# Mutating a nanobody against ribosomal RNA small subunit methyltransferase F

The target is ribosomal RNA small subunit methyltransferase F, possibly a single domain of it.

Target sequence: MPIPLKFLNESEKEKLVKQLEEQFGIKKIPWKIARFGKERIIIFSGDISDKEIFNLDKFSRIEGIGLYFAKIDEKTKDIRLSIEGAQLLRSQITKNIFELDEEQAEKWMMGQELNVATGKKGFFIMKFQDDFFGTGKISENKISNFIPKSRRLKYKESRIE

Starting nanobody: EVQLVESGGGVVQPGGSLRLSCVASRINFIFFKGAWYRQTPGNQRDWLATITYLGNIKYADSVKGRFTVSRDNAKNTVYLQMNSLRPEDTALYYCRDDRRKYWGQGTLVTVSS

Co-folded model of the target and the binder:
Amino acid sequence: MPIPLKFLNESEKEKLVKQLEEQFGIKKIPWKIARFGKERIIIFSGDISDKEIFNLDKFSRIEGIGLYFAKIDEKTKDIRLSIEGAQLLRSQITKNIFELDEEQAEKWMMGQELNVATGKKGFFIMKFQDDFFGTGKISENKISNFIPKSRRLKYKESRIE
Amino acid sequence: EVQLVESGGGVVQPGGSLRLSCVASRINFIFFKGAWYRQTPGNQRDWLATITYLGNIKYADSVKGRFTVSRDNAKNTVYLQMNSLRPEDTALYYCRDDRRKYWGQGTLVTVSS
């Protein structure tokens, strides 16, 4: 049986937005929002411009029904934005941003964890240049990667000189 | 080092359209911040548009609404769709990696009757 989509009511949307404001400074989500199962948040593109949809559609797995936006960690209630979610709300993201260098950005998009001690902890938006590459979880000696397999760069000899 | 190869330039009448292409090689394309510039004789190169890997786009006011930048990351290619062309759009058009500051060779666009 398919897992049902359930639209969020205004109270549920307010809770989601408050959590995103606390984590990333996001103050509003101007789209219809649904939950797929218990953890996945889907947005519907009625208010997203055709140009934004065109540019994002090449990277989304959820065509025709909506756009995968975020995942809620059931234990901590922390929210992980997808690549698309972070990009769509990039003008509102003001806190918990980790700046990737070139080597880190390549490893990140290949699906690798980053082995680095940052002195920080928790969920961060991963940024390279003006692009937001989703969410990482920073712990003592690493940044955990949640980029879905389908969005990862394929392996090549990544040491291009 | 990055290699950038432009194509698609040519001669077109006023009001016409052209599509320029820029194929980037020797770079992981997430590093490629694609840009278009143009240059007329005796002048500096003018910035027209930029596009990042995930599709963040900016345009110069002079071309907004007439030119559209896009990219196909699978083909490592950036495009410039130019519509409603005017004689003052006649220039040598350059692709650039705006992050690493590498230039392509340029492709000539001539708008004349």
């Amino acid at each position: 049986m398919p897992i049902p989509l359930k639209f969020l009511n205004e109270s549920e949307k307010e809770k989601l937005v408050k959590q995103l404001e606390e984590q990333f400074g996001i103050k509003k989500i101007p789209w219809k929002i649904a939950r797929f199962g218990k953890e996945r948040i889907i947005i519907f593109s009625g208010d997203i411009s055709d140009k934004e949809i065109f540019n994002l559609d090449k990277f989304s797995r959820i065509e025709g029904i909506g756009l995968y936006f975020a995942k809620i960690d059931e234990k901590t209630k922390d929210i992980r934005l997808s690549i698309e979610g972070a990009q769509l709300l990039r003008s509102q993201i003001t806190k918990n941003i980790f700046e990737l260098d070139e080597e880190q950005a390549e490893k990140w998009m290949m699906g690798q964890e980053l082995n680095v001690a940052t002195g920080k902890k928790g969920f961060f938006i991963m940024k390279f240049q003006d692009d937001f590459f989703g969410t990482g979880k920073i712990s003592e000696n690493k940044i955990s990667n949640f980029i879905p397999k389908s969005r990862r760069l394929k392996y090549k000899e990544s040491r291009i000189e | 080092e990055v290699q950038l190869v432009e194509s698609g330039g040519g001669v077109v009448q006023p009001g016409g359209s052209l599509r320029l292409s820029c194929v980037a090689s020797r770079i992981n394309f997430i590093f490629f911040k694609g840009a278009w510039y143009r240059q007329t004789p005796g002048n500096q190169r003018d910035w027209l548009a930029t596009i990042t890997y995930l599709g963040n786009i900016k345009y110069a006011d002079s071309v907004k609404g007439r030119f559209t930048v896009s990219r196909d990351n699978a083909k490592n290619t950036v495009y410039l769709q130019m519509n409603s062309l005017r004689p003052e759009d006649t220039a040598l058009y350059y692709c650039r990696d705006d992050r690493r500051k590498y230039w392509g060779q340029g492709t000539l666009v001539t708008v004349s009757s």

The target site combines a helical stretch from Glu102 to Met109, a strand-and-loop segment from Phe128 to Phe133, polar Gln87 and Arg90, and the C-terminal region. Numbering is sequential along each chain, with no antibody scheme. All structures and binding changes are computed, and none is confirmed by measurement.

## Candidate 1: F31S, R99F, R100K

The predicted binding call for these mutations is a gain over the start, making this the running best. Binder Ser31 keeps phenylalanine's contacts with target Glu102 and Phe128, adding a hydrogen bond to Glu102 and a backbone one with Gln129. Binder Phe99 trades a salt bridge to target Glu102 for packing against Phe128, while binder Lys100 preserves its own Glu102 bridge. A small hydroxyl and a ring may suit this partly acidic, partly aromatic patch.

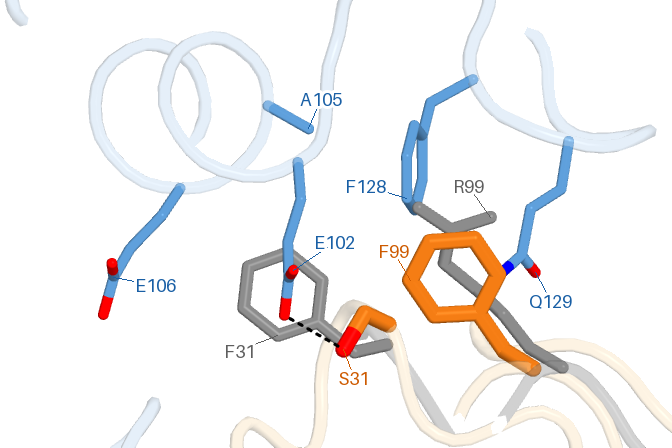
F31S and R99F, with old side chains gray, new ones orange, and target residues including Glu102 and Phe128 blue. The close-ups each come from a single predicted structure, whose polar contacts are dashed; the text goes by what most predictions agree on, which may be fewer bonds.

## Candidate 2: N28F, S31F, N56Y

Built from the running best, this variant is predicted to bind much more weakly. Both new phenylalanines replace hydrogen bonds to target Glu102 with packing alone. Binder Tyr56 still touches target Arg90 but loses asparagine's hydrogen-bond network. Shedding polar contacts in both loops may be the cost.

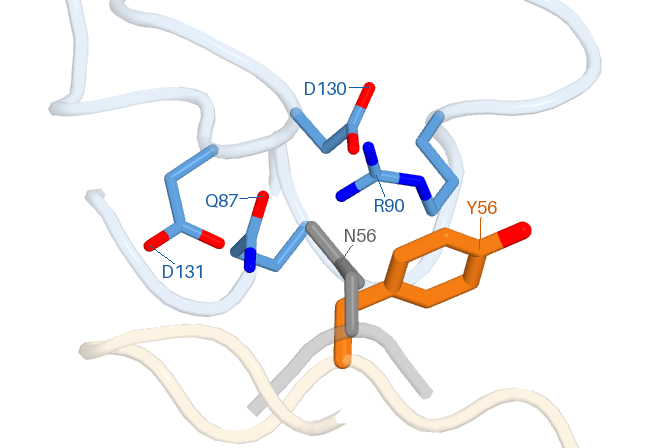
N56Y beside target Gln87, Arg90, Asp130 and Asp131.

## Candidate 3: S31F, Y53R

In predicted binding, this pair falls far below the running best. No reliable bound structure emerges, so the new contacts are unknown. Binder Phe31 lacks a hydroxyl for target Glu102, and binder Arg53 puts charge where a ring lay against target Phe133.

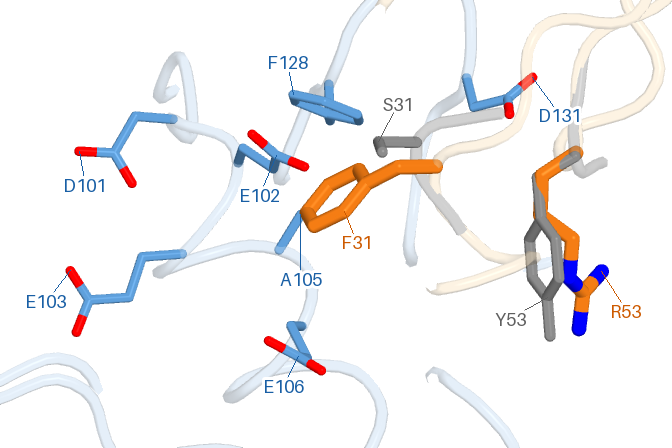
S31F and Y53R overlaid on the earlier pose, near target Glu102, Phe128 and Asp131.

## Candidate 4: N28D, S31T, N56D

Computed affinity is lower than that of the running best. The nanobody docks differently: its Asp28 pairs with target Arg90, its Asp56 with target Arg151, and its Thr31 moves toward target Gln87. The added acids may disfavor the original, acid-rich site.

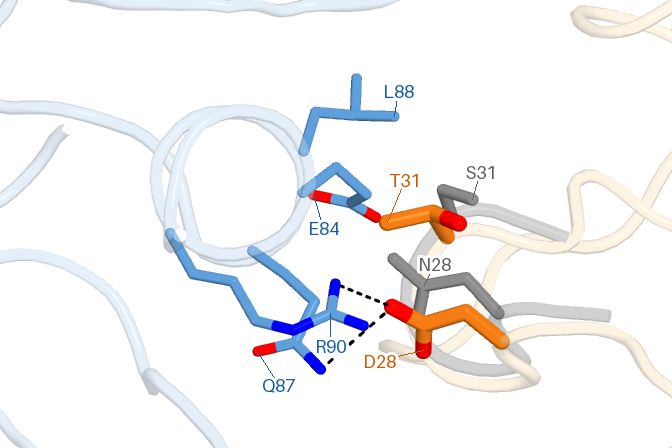
S31T and N28D near target Gln87 and Arg90, with the old binder overlaid on the new pose.

## Candidate 5: S31F, K33Y, F99R

The prediction for this trio is a loss of binding. Binder Arg99 recovers its salt bridge to target Glu102, and binder Tyr33 hydrogen-bonds to the target's Asp130 backbone. These apparently do not offset losing the binder's Ser31 hydrogen bonds and its Lys58 bridge to target Asp130.

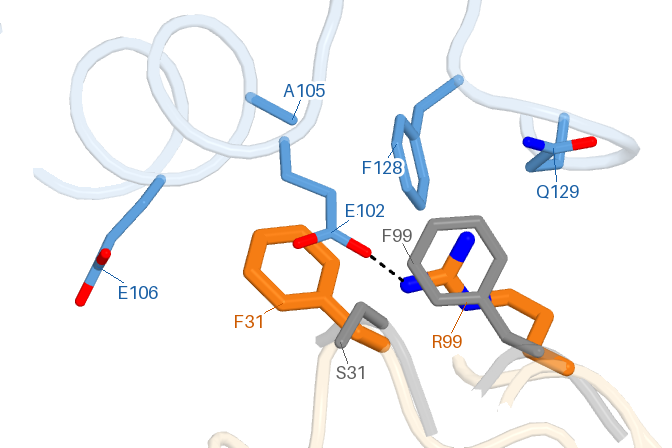
S31F and F99R beside target Glu102, Glu106 and Phe128.

## Candidate 6: R26Y, S31H, L54P

Derived from the running best, this variant is expected to be a far weaker binder. Its placement is uncertain. Binder Leu54 normally rests on target Phe133 and makes a backbone hydrogen bond with Asp131. Proline, rigid and lacking an amide hydrogen, could disrupt both, though the other mutations may contribute.

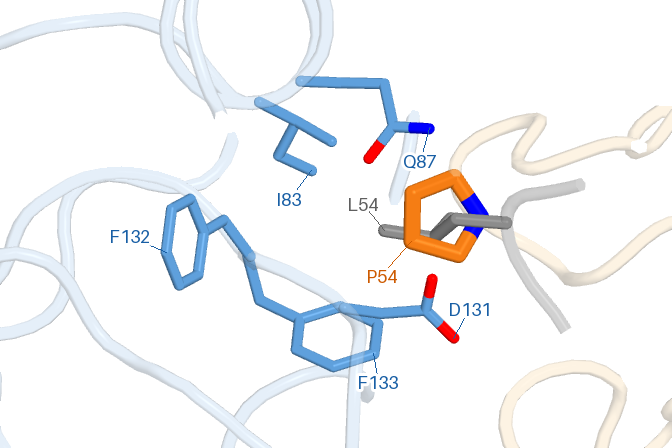
L54P beside target Gln87, Asp131 and Phe133.

## Candidate 7: T52Y, F99L

Modelled binding badly underperforms the running best. No dependable complex is found. Tyrosine may be too bulky where binder Thr52 hydrogen-bonds to target Asp131, and binder Leu99 offers target Phe128 no ring.

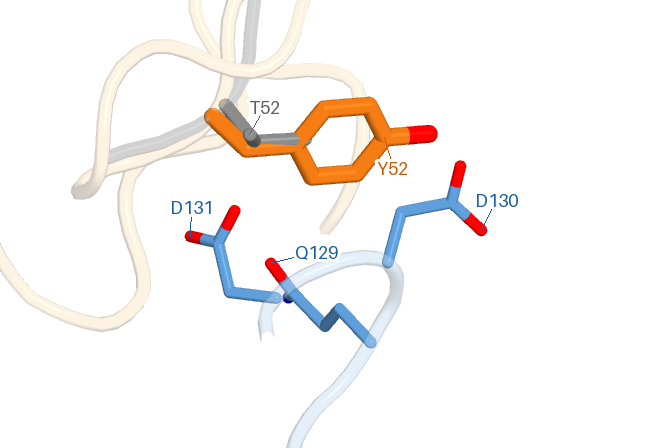
T52Y beside target Gln129, Asp130 and Asp131.

## Candidate 8: F29L, Y53F

Predicted affinity is higher, and this variant becomes the running best. Binder Leu29 keeps the backbone hydrogen bond with target Ser158 and adds packing against Ser158 and Ile160. Binder Phe53 retains tyrosine's contacts and also reaches target Leu153. Closer nonpolar packing plausibly explains the joint gain.

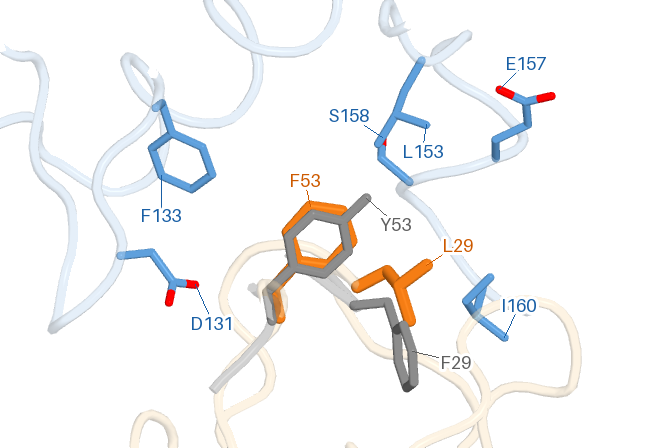
Y53F and F29L beside target Phe133, Leu153, Ser158 and Ile160.

## Candidate 9: I27T, F99I

The computed call is a large loss of binding. Binder Thr27 keeps isoleucine's contacts with target Ile160, so those explain little. Binder Ile99 leaves target Glu102 and Phe128 for Gln129, and binder Ser31 loses its backbone bond there. A branched side chain may cover this patch less well than a ring.

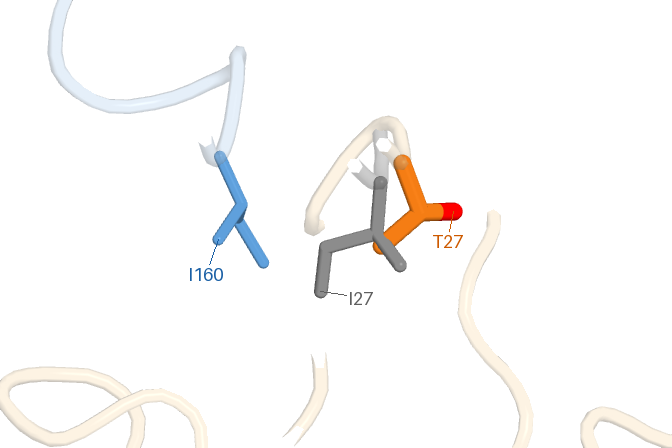
I27T beside target Ile160.

## Candidate 10: R26Y, S31T

Made from the running best, this variant is modelled as much the weaker binder. Binder Tyr26 loses steady contact, and CDR1's backbone pairing with target Ser158 and Ile160 comes apart. Binder Thr31 has a hydroxyl yet misses the hydrogen bond to target Glu102, perhaps because its extra methyl restricts its orientation.

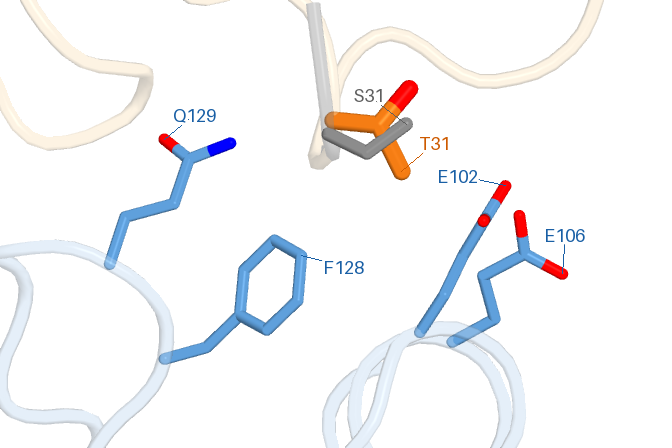
S31T beside target Glu102, Phe128 and Gln129.

## Candidate 11: R26I, G55T

Expected binding trails the running best by a wide margin. The nanobody shifts, and its residues 26 and 27 lose their backbone bonds with target Ile160. Binder Thr55 only grazes target Asp131 and may strain a turn that glycine accommodates.

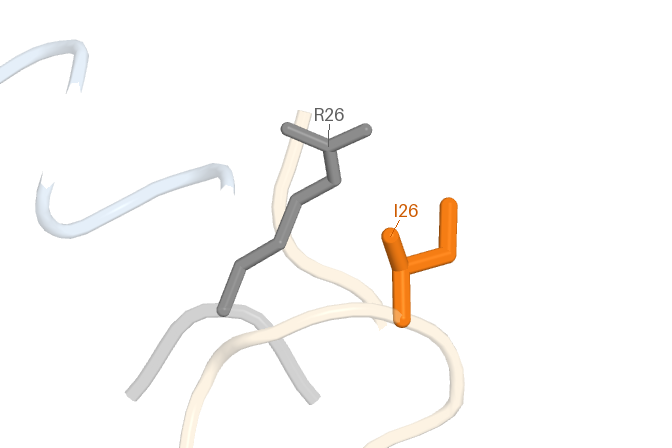
R26I, with the old binder overlaid on the new pose and no target residue near enough to draw.

## Candidate 12: N56V, F99Y

Computed affinity is higher, so both mutations join the running best. Binder Val56 gives up asparagine's hydrogen bonds but still lies against target Arg90 and Asp130, suggesting that those bonds are dispensable. Binder Tyr99 keeps the ring contacts with target Glu102 and Phe128 and adds Gln129. Either mutation could supply the gain.

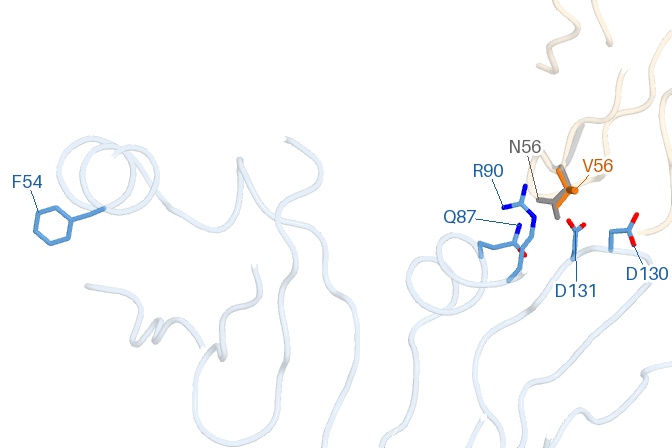
N56V beside target Gln87, Arg90, Asp130 and Asp131.

## Candidate 13: L29V, F53W, V56L

The binding prediction here is a steep loss. Binder Val29 and Leu56 keep their predecessors' contacts. Binder Trp53 reaches target Met109 but loses Leu153 and the backbone bond with Asp131, so the larger ring may displace CDR2.

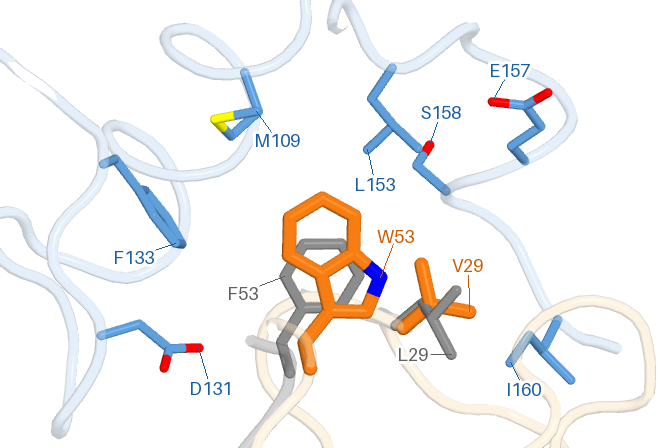
F53W and L29V beside target Met109, Phe133, Leu153 and Ser158.

## Candidate 14: I27W, I30L

This offshoot of the running best is predicted to bind far more weakly. It cannot be placed with confidence. In the running best, Ile27 touches target Ile160, while Ile30 nestles among target residues including Met109, Phe133 and Leu153. Added bulk or altered branching could spoil these fits.

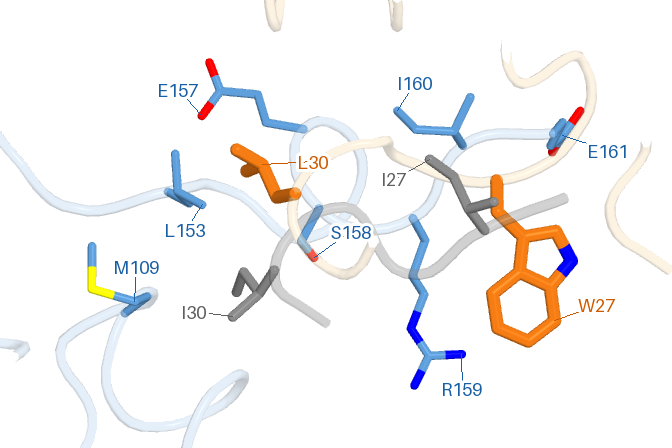
I30L and I27W overlaid on the earlier pose, near target Met109, Leu153 and Ile160.

## Candidate 15: K33Y, V56S

Computed binding falls well short of the running best. The bound arrangement is unresolved. Binder Tyr33 removes a positive charge beside target Gln129, and binder Ser56 offers less packing surface to target Arg90 and Asp130. Either might matter.

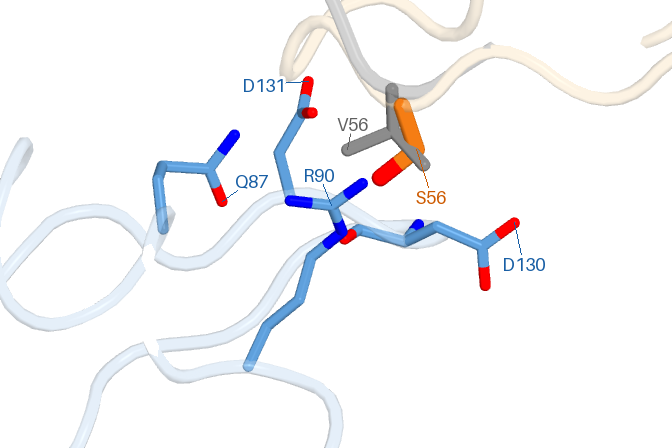
V56S overlaid on the earlier pose, near target Arg90 and Asp130.

## Candidate 16: Y99L, K100E

Predicted affinity is far below that of the running best. No convincing pose results. Binder Glu100 replaces a salt-bridging lysine and probably repels target Glu102, while binder Leu99 removes the neighboring ring.

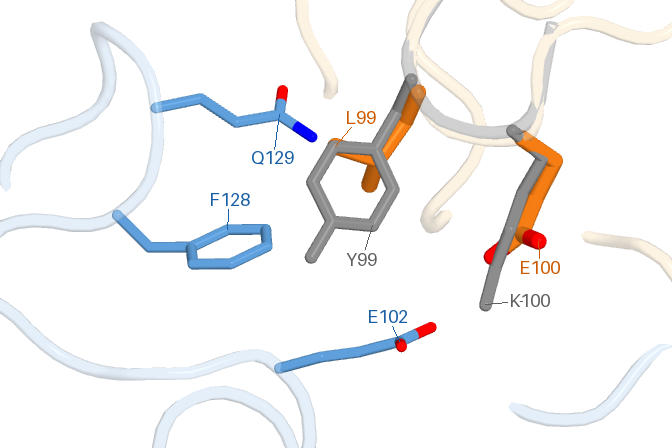
Y99L and K100E overlaid on the earlier pose, near target Glu102, Phe128 and Gln129.

## Candidate 17: I30V, Y99Q

The modelled call is a large drop in binding. The nanobody shifts, its Val30 leaves isoleucine's broad contact patch for target Ile83, and its Gln99 makes no lasting contact. Losing nonpolar surface at both positions may unseat it.

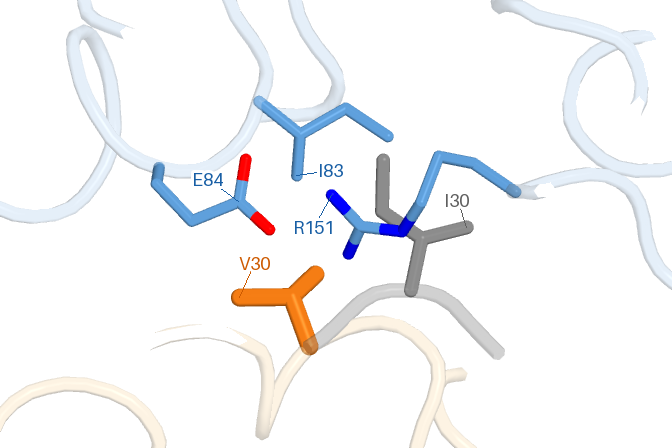
I30V near target Ile83, Glu84 and Arg151, with the old binder overlaid on the new pose.

## The final design: F29L, F31S, Y53F, N56V, R99Y, R100K

Candidate 12 is the overall best, building on candidates 1 and 8. It is predicted to bind far better than the start, with a confidently modelled interface.

Final sequence: EVQLVESGGGVVQPGGSLRLSCVASRINLISFKGAWYRQTPGNQRDWLATITFLGVIKYADSVKGRFTVSRDNAKNTVYLQMNSLRPEDTALYYCRDDYKKYWGQGTLVTVSS

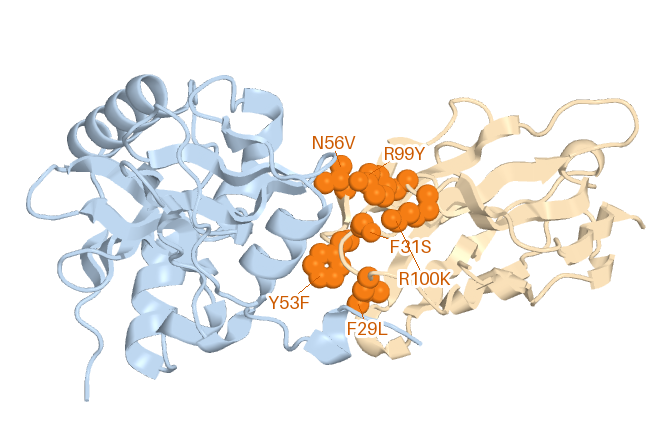
The final complex, with the target pale blue, the binder pale orange, and side chains differing from the start as orange spheres.

## What this target wants from a binder

Every candidate changes several residues, so preferences at single positions are inferences.

In CDR1, the predictions favor backbone pairing with target Ser158 and Ile160, carried by binder Arg26, Ile27 and Leu29. They also favor binder Ile30 against the nonpolar patch around target Met109, and a small serine at binder position 31 to hydrogen-bond with target Glu102.

In CDR2, they favor a compact Thr52 bonding to target Asp131, and moderately sized nonpolar side chains: binder Phe53 and Leu54 against target Phe133, and binder Val56 against target Arg90. Binder Lys58 complements target Asp130.

In CDR3, they favor phenylalanine or tyrosine at position 99 against target Phe128, followed by a positive residue for target Glu102.

On the binder, the predictions argue against new acids facing this site, anything larger than serine at 31, aliphatic residues at 99, and substitutions that threaten backbone hydrogen bonds, such as replacing Arg26 or introducing Trp53 or Pro54.